# Sequence variants of a minibinder against a carboxypeptidase regulatory-like domain-containing protein

The target was a carboxypeptidase regulatory-like domain-containing protein.

Target sequence: MSLTIMQGDQYAIPFVGKLNGEPLDLTKIERIEFVVGPLRKVYPGEVTTDEDGTFLFPLTQEETFAFKTSMLSGQVRVKFTGATKPEVIGLPTGFIRVLDSMSREVL

Starting binder sequence: QEYAELLRRRDDDDARTYLFRRVDEDVDEIVIDVNGHRLRVERKYGYFTVIYDKVEDTARLLTFGPRDEDDPNQ

Here is the predicted structure of the unmutated complex.
Amino acid sequence: MSLTIMQGDQYAIPFVGKLNGEPLDLTKIERIEFVVGPLRKVYPGEVTTDEDGTFLFPLTQEETFAFKTSMLSGQVRVKFTGATKPEVIGLPTGFIRVLDSMSREVL
Amino acid sequence: QEYAELLRRRDDDDARTYLFRRVDEDVDEIVIDVNGHRLRVERKYGYFTVIYDKVEDTARLLTFGPRDEDDPNQ
Repeated sequence: MSLTIMQGDQYAIPFVGKLNGEPLDLTKIERIEFVVGPLRKVYPGEVTTDEDGTFLFPLTQEETFAFKTSMLSGQVRVKFTGATKPEVIGLPTGFIRVLDSMSREVL
Repeated sequence: QEYAELLRRRDDDDARTYLFRRVDEDVDEIVIDVNGHRLRVERKYGYFTVIYDKVEDTARLLTFGPRDEDDPNQ
């Protein structure tokens, strides 16, 4: 579980969710809340997917400048559609390492 | 479970969910037994959830995390 970013990056964090080793069936997902450090963004909408079902959590330079240079914690909460139980389940997603930037200017 | 700590168990009418934290040991994967169902969990997942379906008597492993930089096909 490793991903490294630098303060000031503009980047989309790719997240992978799997059920029994297979990509999540998006037709059974009503909503996924992603929390990355101080940021909260929701799929669908703020978080998008690529053609492989990877979730893309966007970061702006301003947001990443606000991260502390540490290991950021993350979590997701998944809400499934219909009468499926459990309706909402959350789990931590691991850590993201943040490197310091010598420049604080937005490009 | 020898290499995993159960952090939370939640019961619903049709399902039971388990949140595990992997206790780091130097092994490539661990095996978790939930109601007789054996699930293999790779080392890279520090946390994982097992969803046990009480009606079908099945167990499914849910993992979620940033894509590993060393495994673009994760």

All structures and effects on binding described here came from computation, not from experiment.

## 1. Asp14, Asp68 and Glu69

Three binder loop replacements, aspartate 14 to proline, aspartate 68 to glutamate and glutamate 69 to leucine, were together expected to reduce affinity. Asp68 and Glu69 had hydrogen-bonded to target Ser2, and Glu69 had also engaged target Leu3 and Thr4. None of the new residues kept a stable contact, suggesting that the binder's tail had loosened. The starting design remained the parent sequence.

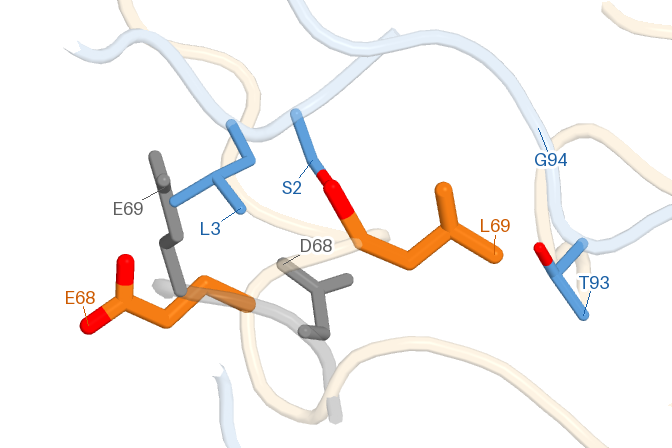
Glutamate 69 to leucine and aspartate 68 to glutamate near target Ser2 and Leu3, with the old binder overlaid on the new pose (old side chains gray, new orange, target blue). Only one of the repeated predictions is pictured each time, with dashes for its possible hydrogen bonds; the text follows the consensus of the predictions, so the two can differ.

## 2. Glu69

Changing glutamate 69 to glutamine left predicted affinity essentially unchanged, and the parent sequence was retained. The glutamine only grazed target Ser2, Leu3 and Thr4, so the glutamate's hydrogen bonds and packing there appeared to contribute little.

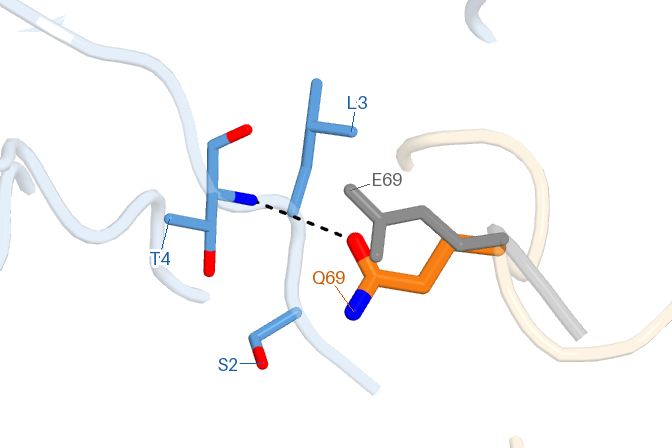
Glutamate 69 to glutamine beside target Ser2, Leu3 and Thr4.

## 3. Leu61, Pro66 and Gln74

A variant combining leucine 61 to methionine, proline 66 to alanine and glutamine 74 to arginine was expected to reduce affinity sharply. Met61 preserved the backbone hydrogen bonds to target Asn20, and position 74 had little contact to lose. In the binder's sixth strand, Pro66 had rested against target Met1, Leu3, Phe15 and Thr93, whereas alanine reached only Phe15. Lost nonpolar packing was a plausible cause, although it was not isolated.

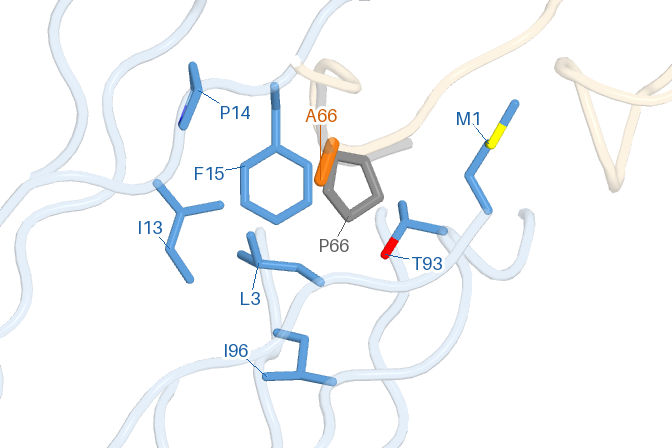
Proline 66 to alanine among target Met1, Leu3, Phe15 and Thr93.

## 4. Thr49

In the binder's fifth strand, threonine 49 to valine was expected to enhance affinity. Threonine had only skimmed the target strand from Ile89 to Leu91, while valine packed against both of those side chains. Exchanging a hydroxyl for a methyl group probably suited this hydrophobic surface while preserving the branched shape that strands favor. This variant became the parent sequence.

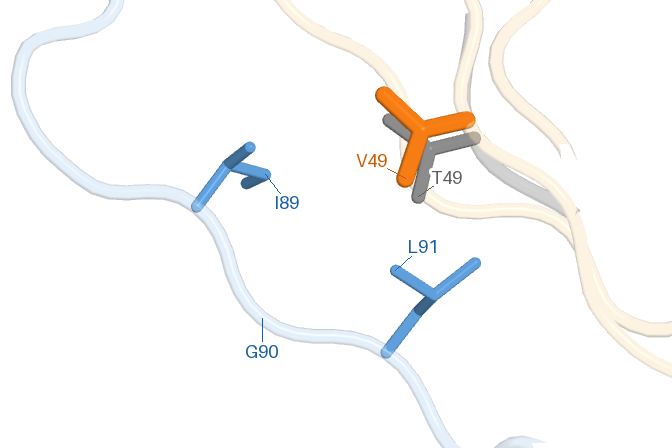
Threonine 49 to valine beside target Ile89, Gly90 and Leu91.

## 5. Asp12, Leu62 and Phe64

Predicted affinity fell steeply with aspartate 12 to alanine, leucine 62 to alanine and phenylalanine 64 to leucine. Leu62 had contacted target Leu19, and Phe64 had occupied a hydrophobic pocket including target Leu24, Ile32, Phe34, Phe55, Val76, Val78 and Leu91. The variant could not be placed reliably on the target. Shrinking both sixth-strand side chains may have removed an anchor, but the replacements' effects could not be separated.

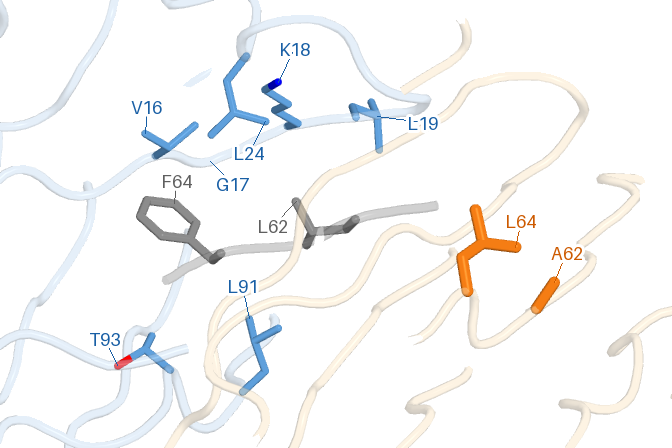
Phenylalanine 64 to leucine and leucine 62 to alanine, overlaid on the earlier pose near target Leu19, Leu24 and Leu91.

## 6. Tyr47

Tyrosine 47 to phenylalanine, in the fifth strand, was expected to reduce affinity greatly. Both rings lay against target Pro92. The result suggested a role for the tyrosine hydroxyl, although the contacts did not reveal one.

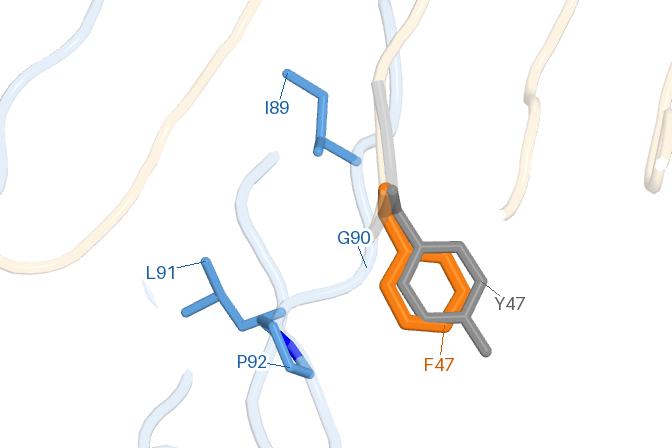
Tyrosine 47 to phenylalanine beside target Ile89 through Pro92.

## 7. Arg67

A reduction in affinity was predicted for arginine 67 to lysine, in the loop following the sixth strand. Lysine kept the backbone hydrogen bond to target Pro14 and the packing against Pro14 and Val16. Elsewhere, binder Ile51 traded target Pro86 for Ile89, but the local contacts did not explain the decline.

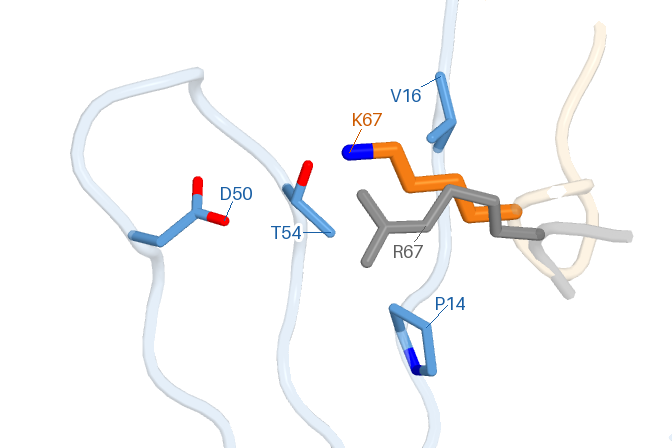
Arginine 67 to lysine near target Pro14, Val16, Asp50 and Thr54.

## 8. Gly65

Changing glycine 65 to arginine was expected to reduce affinity substantially. The sixth strand lost its backbone hydrogen bond to target Val16, and the binder shifted, separating its Tyr47 and Val49 from target Pro92 and Leu91, respectively. A long, charged side chain was probably difficult to accommodate where the two proteins' strands paired.

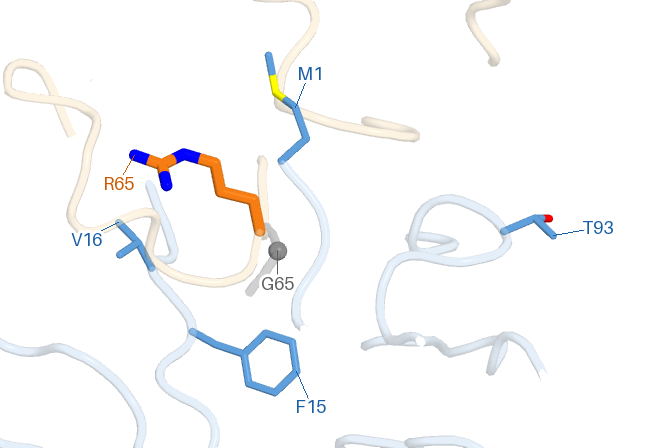
Glycine 65 to arginine near target Met1, Phe15, Val16 and Thr93.

## 9. Phe64

Phenylalanine 64 to glutamate produced a large predicted loss of affinity. No dependable binding arrangement emerged. Burying a carboxylate among the target's nonpolar pocket residues would be costly, and this single replacement supported the view that the phenyl ring anchored the binder.

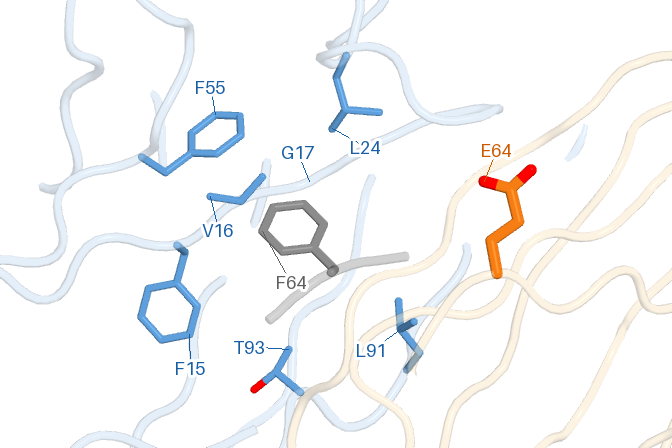
Phenylalanine 64 to glutamate, overlaid on the earlier pose near target Phe15, Leu24, Phe55 and Leu91.

## 10. Arg60, Leu62 and Phe64

Together, arginine 60 to isoleucine, leucine 62 to tryptophan and phenylalanine 64 to tryptophan were expected to reduce affinity severely. The original residues had covered target Leu19, Asn20 and the hydrophobic pocket, whereas the variant's placement was uncertain. The tryptophans may have been too bulky, though no one replacement could be held responsible.

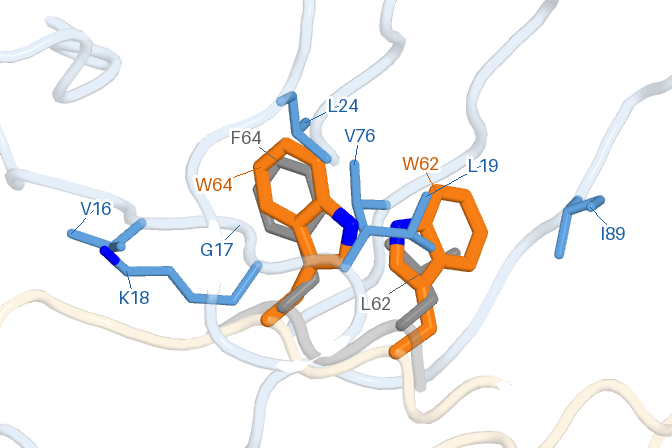
Phenylalanine 64 to tryptophan and leucine 62 to tryptophan with target Val16, Leu19, Leu24 and Val76.

## 11. Thr63, Pro66 and Arg67

Together, threonine 63 to valine, proline 66 to isoleucine and arginine 67 to lysine were expected to enhance affinity. Val63 kept the backbone hydrogen bond to target Lys18 and added packing against it. Ile66 retained target Phe15 and exchanged Met1 and Thr93 for the hydrophobic Leu3, Ile13 and Ile96, while Lys67 reproduced the arginine's contacts.

Because the lysine had been unfavorable alone, the gain probably came from one or both of the branched, nonpolar strand residues. All three replacements joined Val49 in the parent sequence.

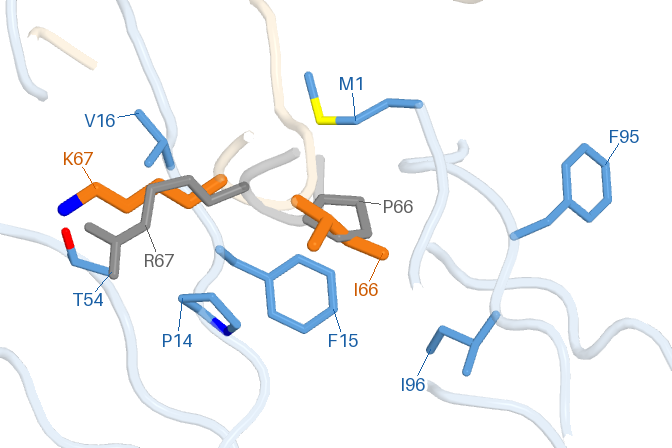
Proline 66 to isoleucine and arginine 67 to lysine near target Pro14, Phe15, Val16 and Ile96.

## 12. Gly65

In the updated parent sequence, glycine 65 to arginine was expected to reduce affinity, though less severely than in variant 8. The backbone hydrogen bond to target Val16 survived this time, which may have softened the penalty. Peripheral contacts with target Met1, Lys85 and Val88 were lost, and new ones with target Glu87 evidently did not compensate.

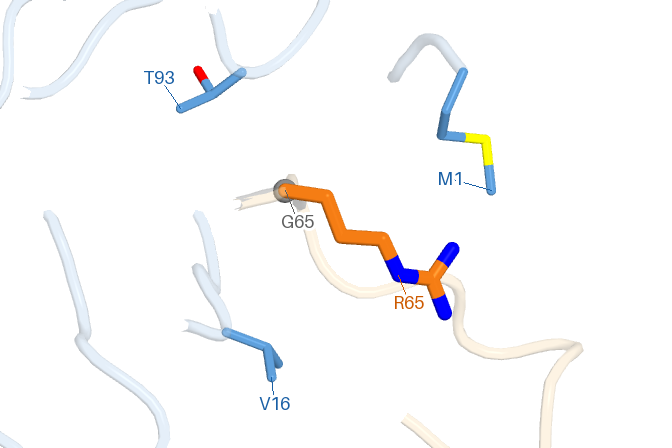
Glycine 65 to arginine beside target Met1, Val16 and Thr93.

## 13. Tyr47

Tyrosine 47 to phenylalanine, made in the updated parent sequence, again caused a steep drop in predicted affinity. The ring still met target Pro92, and binder Lys67 gained a hydrogen bond to target Thr54. The preference for tyrosine thus held in both backgrounds without an explanation in the contacts.

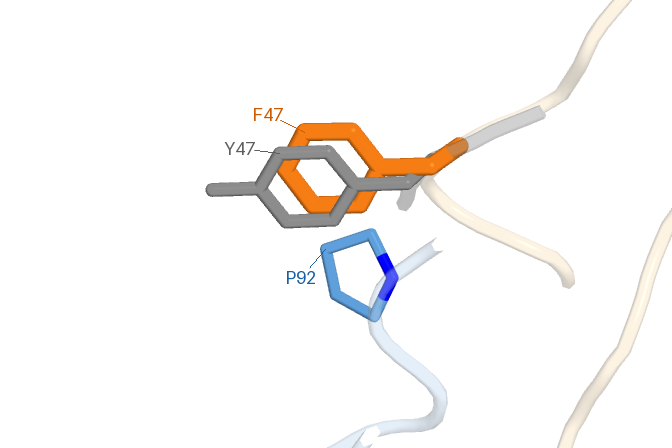
Tyrosine 47 to phenylalanine against target Pro92.

## 14. Ile66

Isoleucine 66 to serine was expected to reduce affinity markedly. Serine touched only target Met1, giving up Leu3, Ile13, Phe15 and Ile96. A small polar side chain apparently could not cover this hydrophobic patch, consistent with the alanine-containing variant 3.

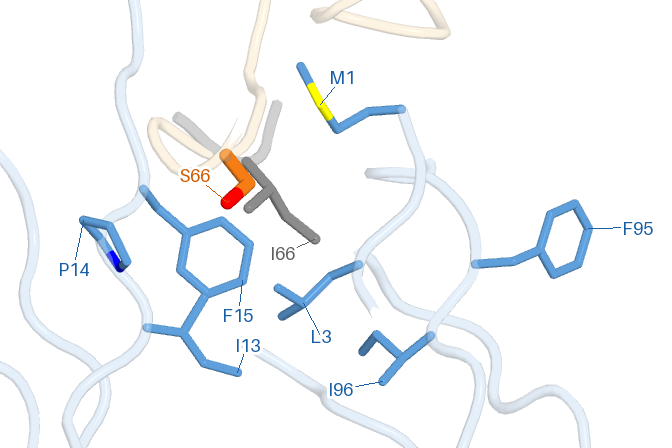
Isoleucine 66 to serine among target Met1, Leu3, Ile13, Phe15 and Ile96.

## 15. Thr17

No appreciable change in affinity was predicted for threonine 17 to isoleucine, in the binder's second strand. Isoleucine kept the contact with target Ile89 and added Pro86, but binder Ala15 and Lys44 lost touch with target Lys85 and Met1, respectively. These changes may have offset each other, and the replacement was not adopted.

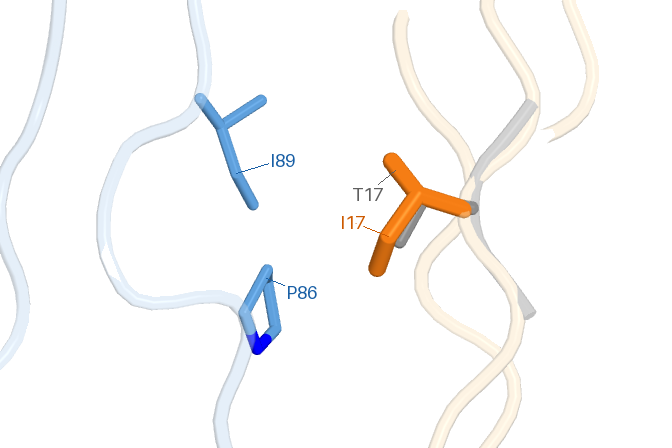
Threonine 17 to isoleucine beside target Pro86 and Ile89.

## 16. Gly65

Glycine 65 to valine was expected to leave affinity about the same, and glycine was retained. The backbone hydrogen bond to target Val16 persisted. Position 65 therefore seemed to work mainly through its backbone, accepting a compact side chain more readily than arginine.

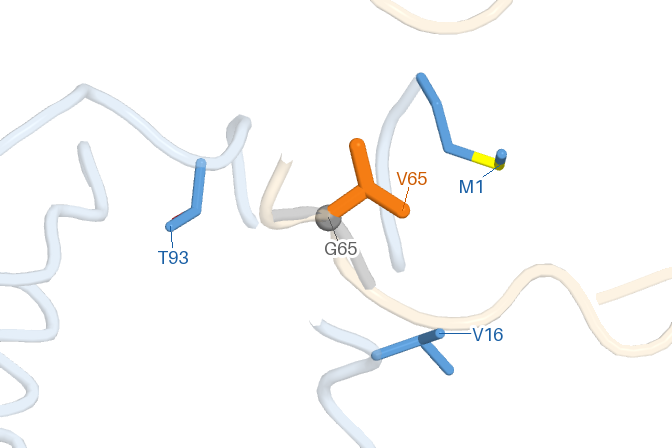
Glycine 65 to valine beside target Met1, Val16 and Thr93.

## 17. Tyr47, Gly65 and Lys67

Combining tyrosine 47 to methionine, glycine 65 to leucine and lysine 67 to phenylalanine reduced predicted affinity. Each new residue preserved its predecessor's contacts, although binder Phe64 no longer touched target Val16. Removal of the tyrosine was a candidate cause given variants 6 and 13, but the contacts did not settle the matter.

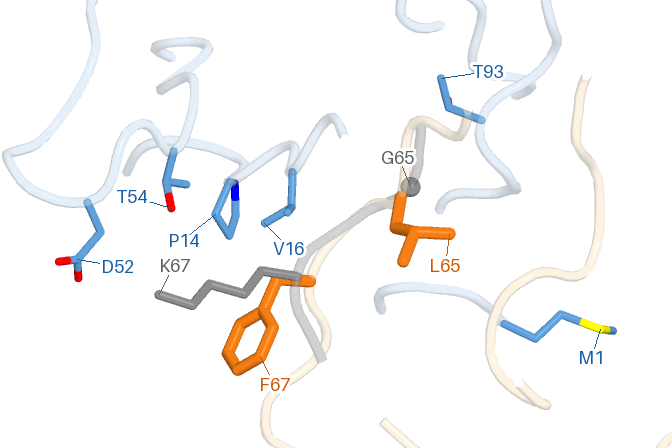
Lysine 67 to phenylalanine and glycine 65 to leucine near target Pro14, Val16, Thr54 and Thr93.

## 18. Leu19, Ala59 and Ile66

The binder replacements leucine 19 to glutamate, alanine 59 to glutamate and isoleucine 66 to phenylalanine were expected to reduce affinity greatly. Phe66 kept the isoleucine's partners and extended to target Met1, Ser2, Gly94 and Phe95. Glu19 lost a marginal contact with target Gly90 and Leu91, Glu59 only brushed target Asn20, and binder Val63 stopped packing against target Lys18. Crowding by the ring or added charge near a nonpolar surface could have outweighed the broader contact.

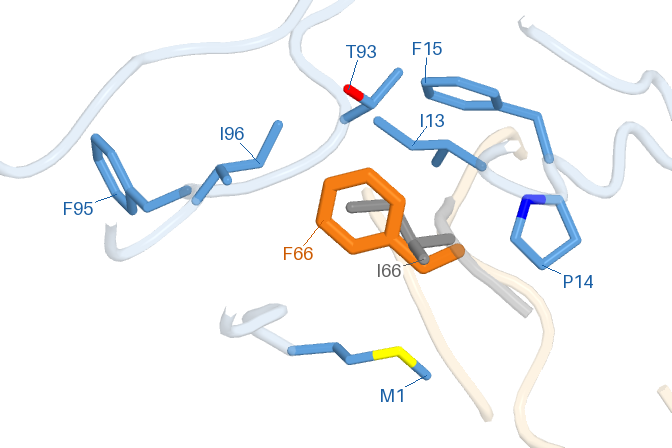
Isoleucine 66 to phenylalanine among target Met1, Ile13, Phe15, Phe95 and Ile96.

## 19. Arg10, Asp12 and Tyr45

Affinity was expected to fall with arginine 10 to methionine, aspartate 12 to tyrosine and tyrosine 45 to tryptophan. In the binder's loops, Tyr12 settled against target Lys85, and Trp45 against target Met1 and Lys18. However, Met10 in the first strand lacked the arginine's hydrogen bond to the target Val88 backbone, and binder Ala15 and Ile51 parted from target Lys85 and Pro86. These losses may have exceeded the gains from aromatic packing, and the parent sequence was kept.

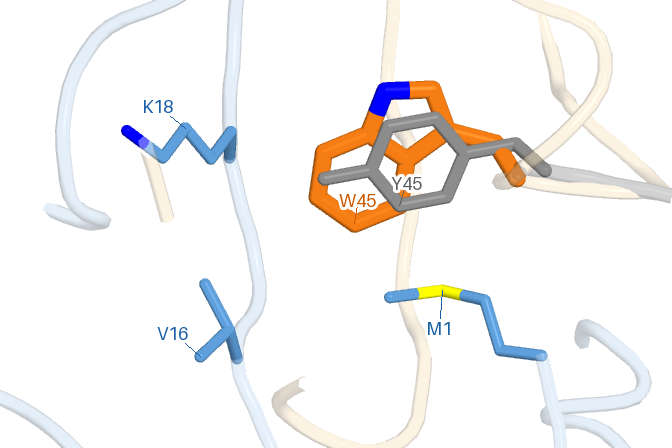
Tyrosine 45 to tryptophan near target Met1, Val16 and Lys18.

## Final design and predicted preferences

The best design was variant 11, which carried threonine 49 to valine, threonine 63 to valine, proline 66 to isoleucine and arginine 67 to lysine. Its interface was modelled with confidence, and its predicted affinity exceeded that of the starting binder.

Final binder sequence: QEYAELLRRRDDDDARTYLFRRVDEDVDEIVIDVNGHRLRVERKYGYFVVIYDKVEDTARLLVFGIKDEDDPNQ

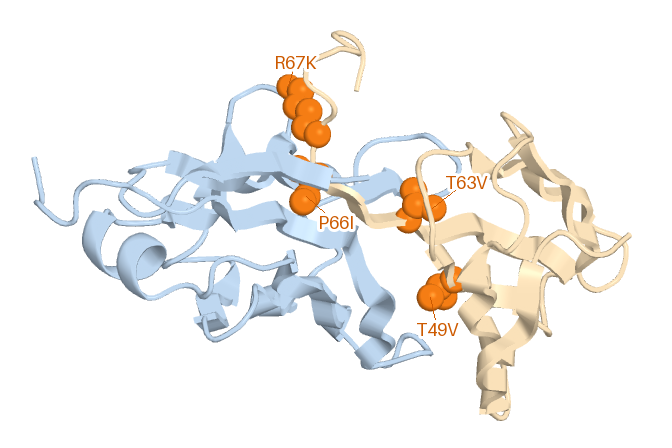
The final complex, with the target pale blue, the binder pale orange and side chains that differ from the start shown as orange spheres.

The predictions favored a binder strand that paired with the target, with backbone hydrogen bonds from positions 61, 63, 65 and 67 to target Asn20, Lys18, Val16 and Pro14. Along it, they favored phenylalanine at 64 for the hydrophobic pocket and a medium-sized nonpolar residue, isoleucine, at 66 for the patch around target Phe15. Valine fitted at 63, although its contribution was not isolated, and either glycine or valine served at 65. Lys67 was carried along without evidence of a benefit of its own. On the fifth strand, the preferred residues were valine at 49, against target Ile89 and Leu91, and tyrosine at 47, against target Pro92.

The predictions argued against glutamate at 64, arginine at 65, a small polar residue at 66 and phenylalanine at 47. Combinations that shrank or enlarged both Leu62 and Phe64 also fared poorly, and extra contacts at the edge of the interface did not reliably raise expected affinity.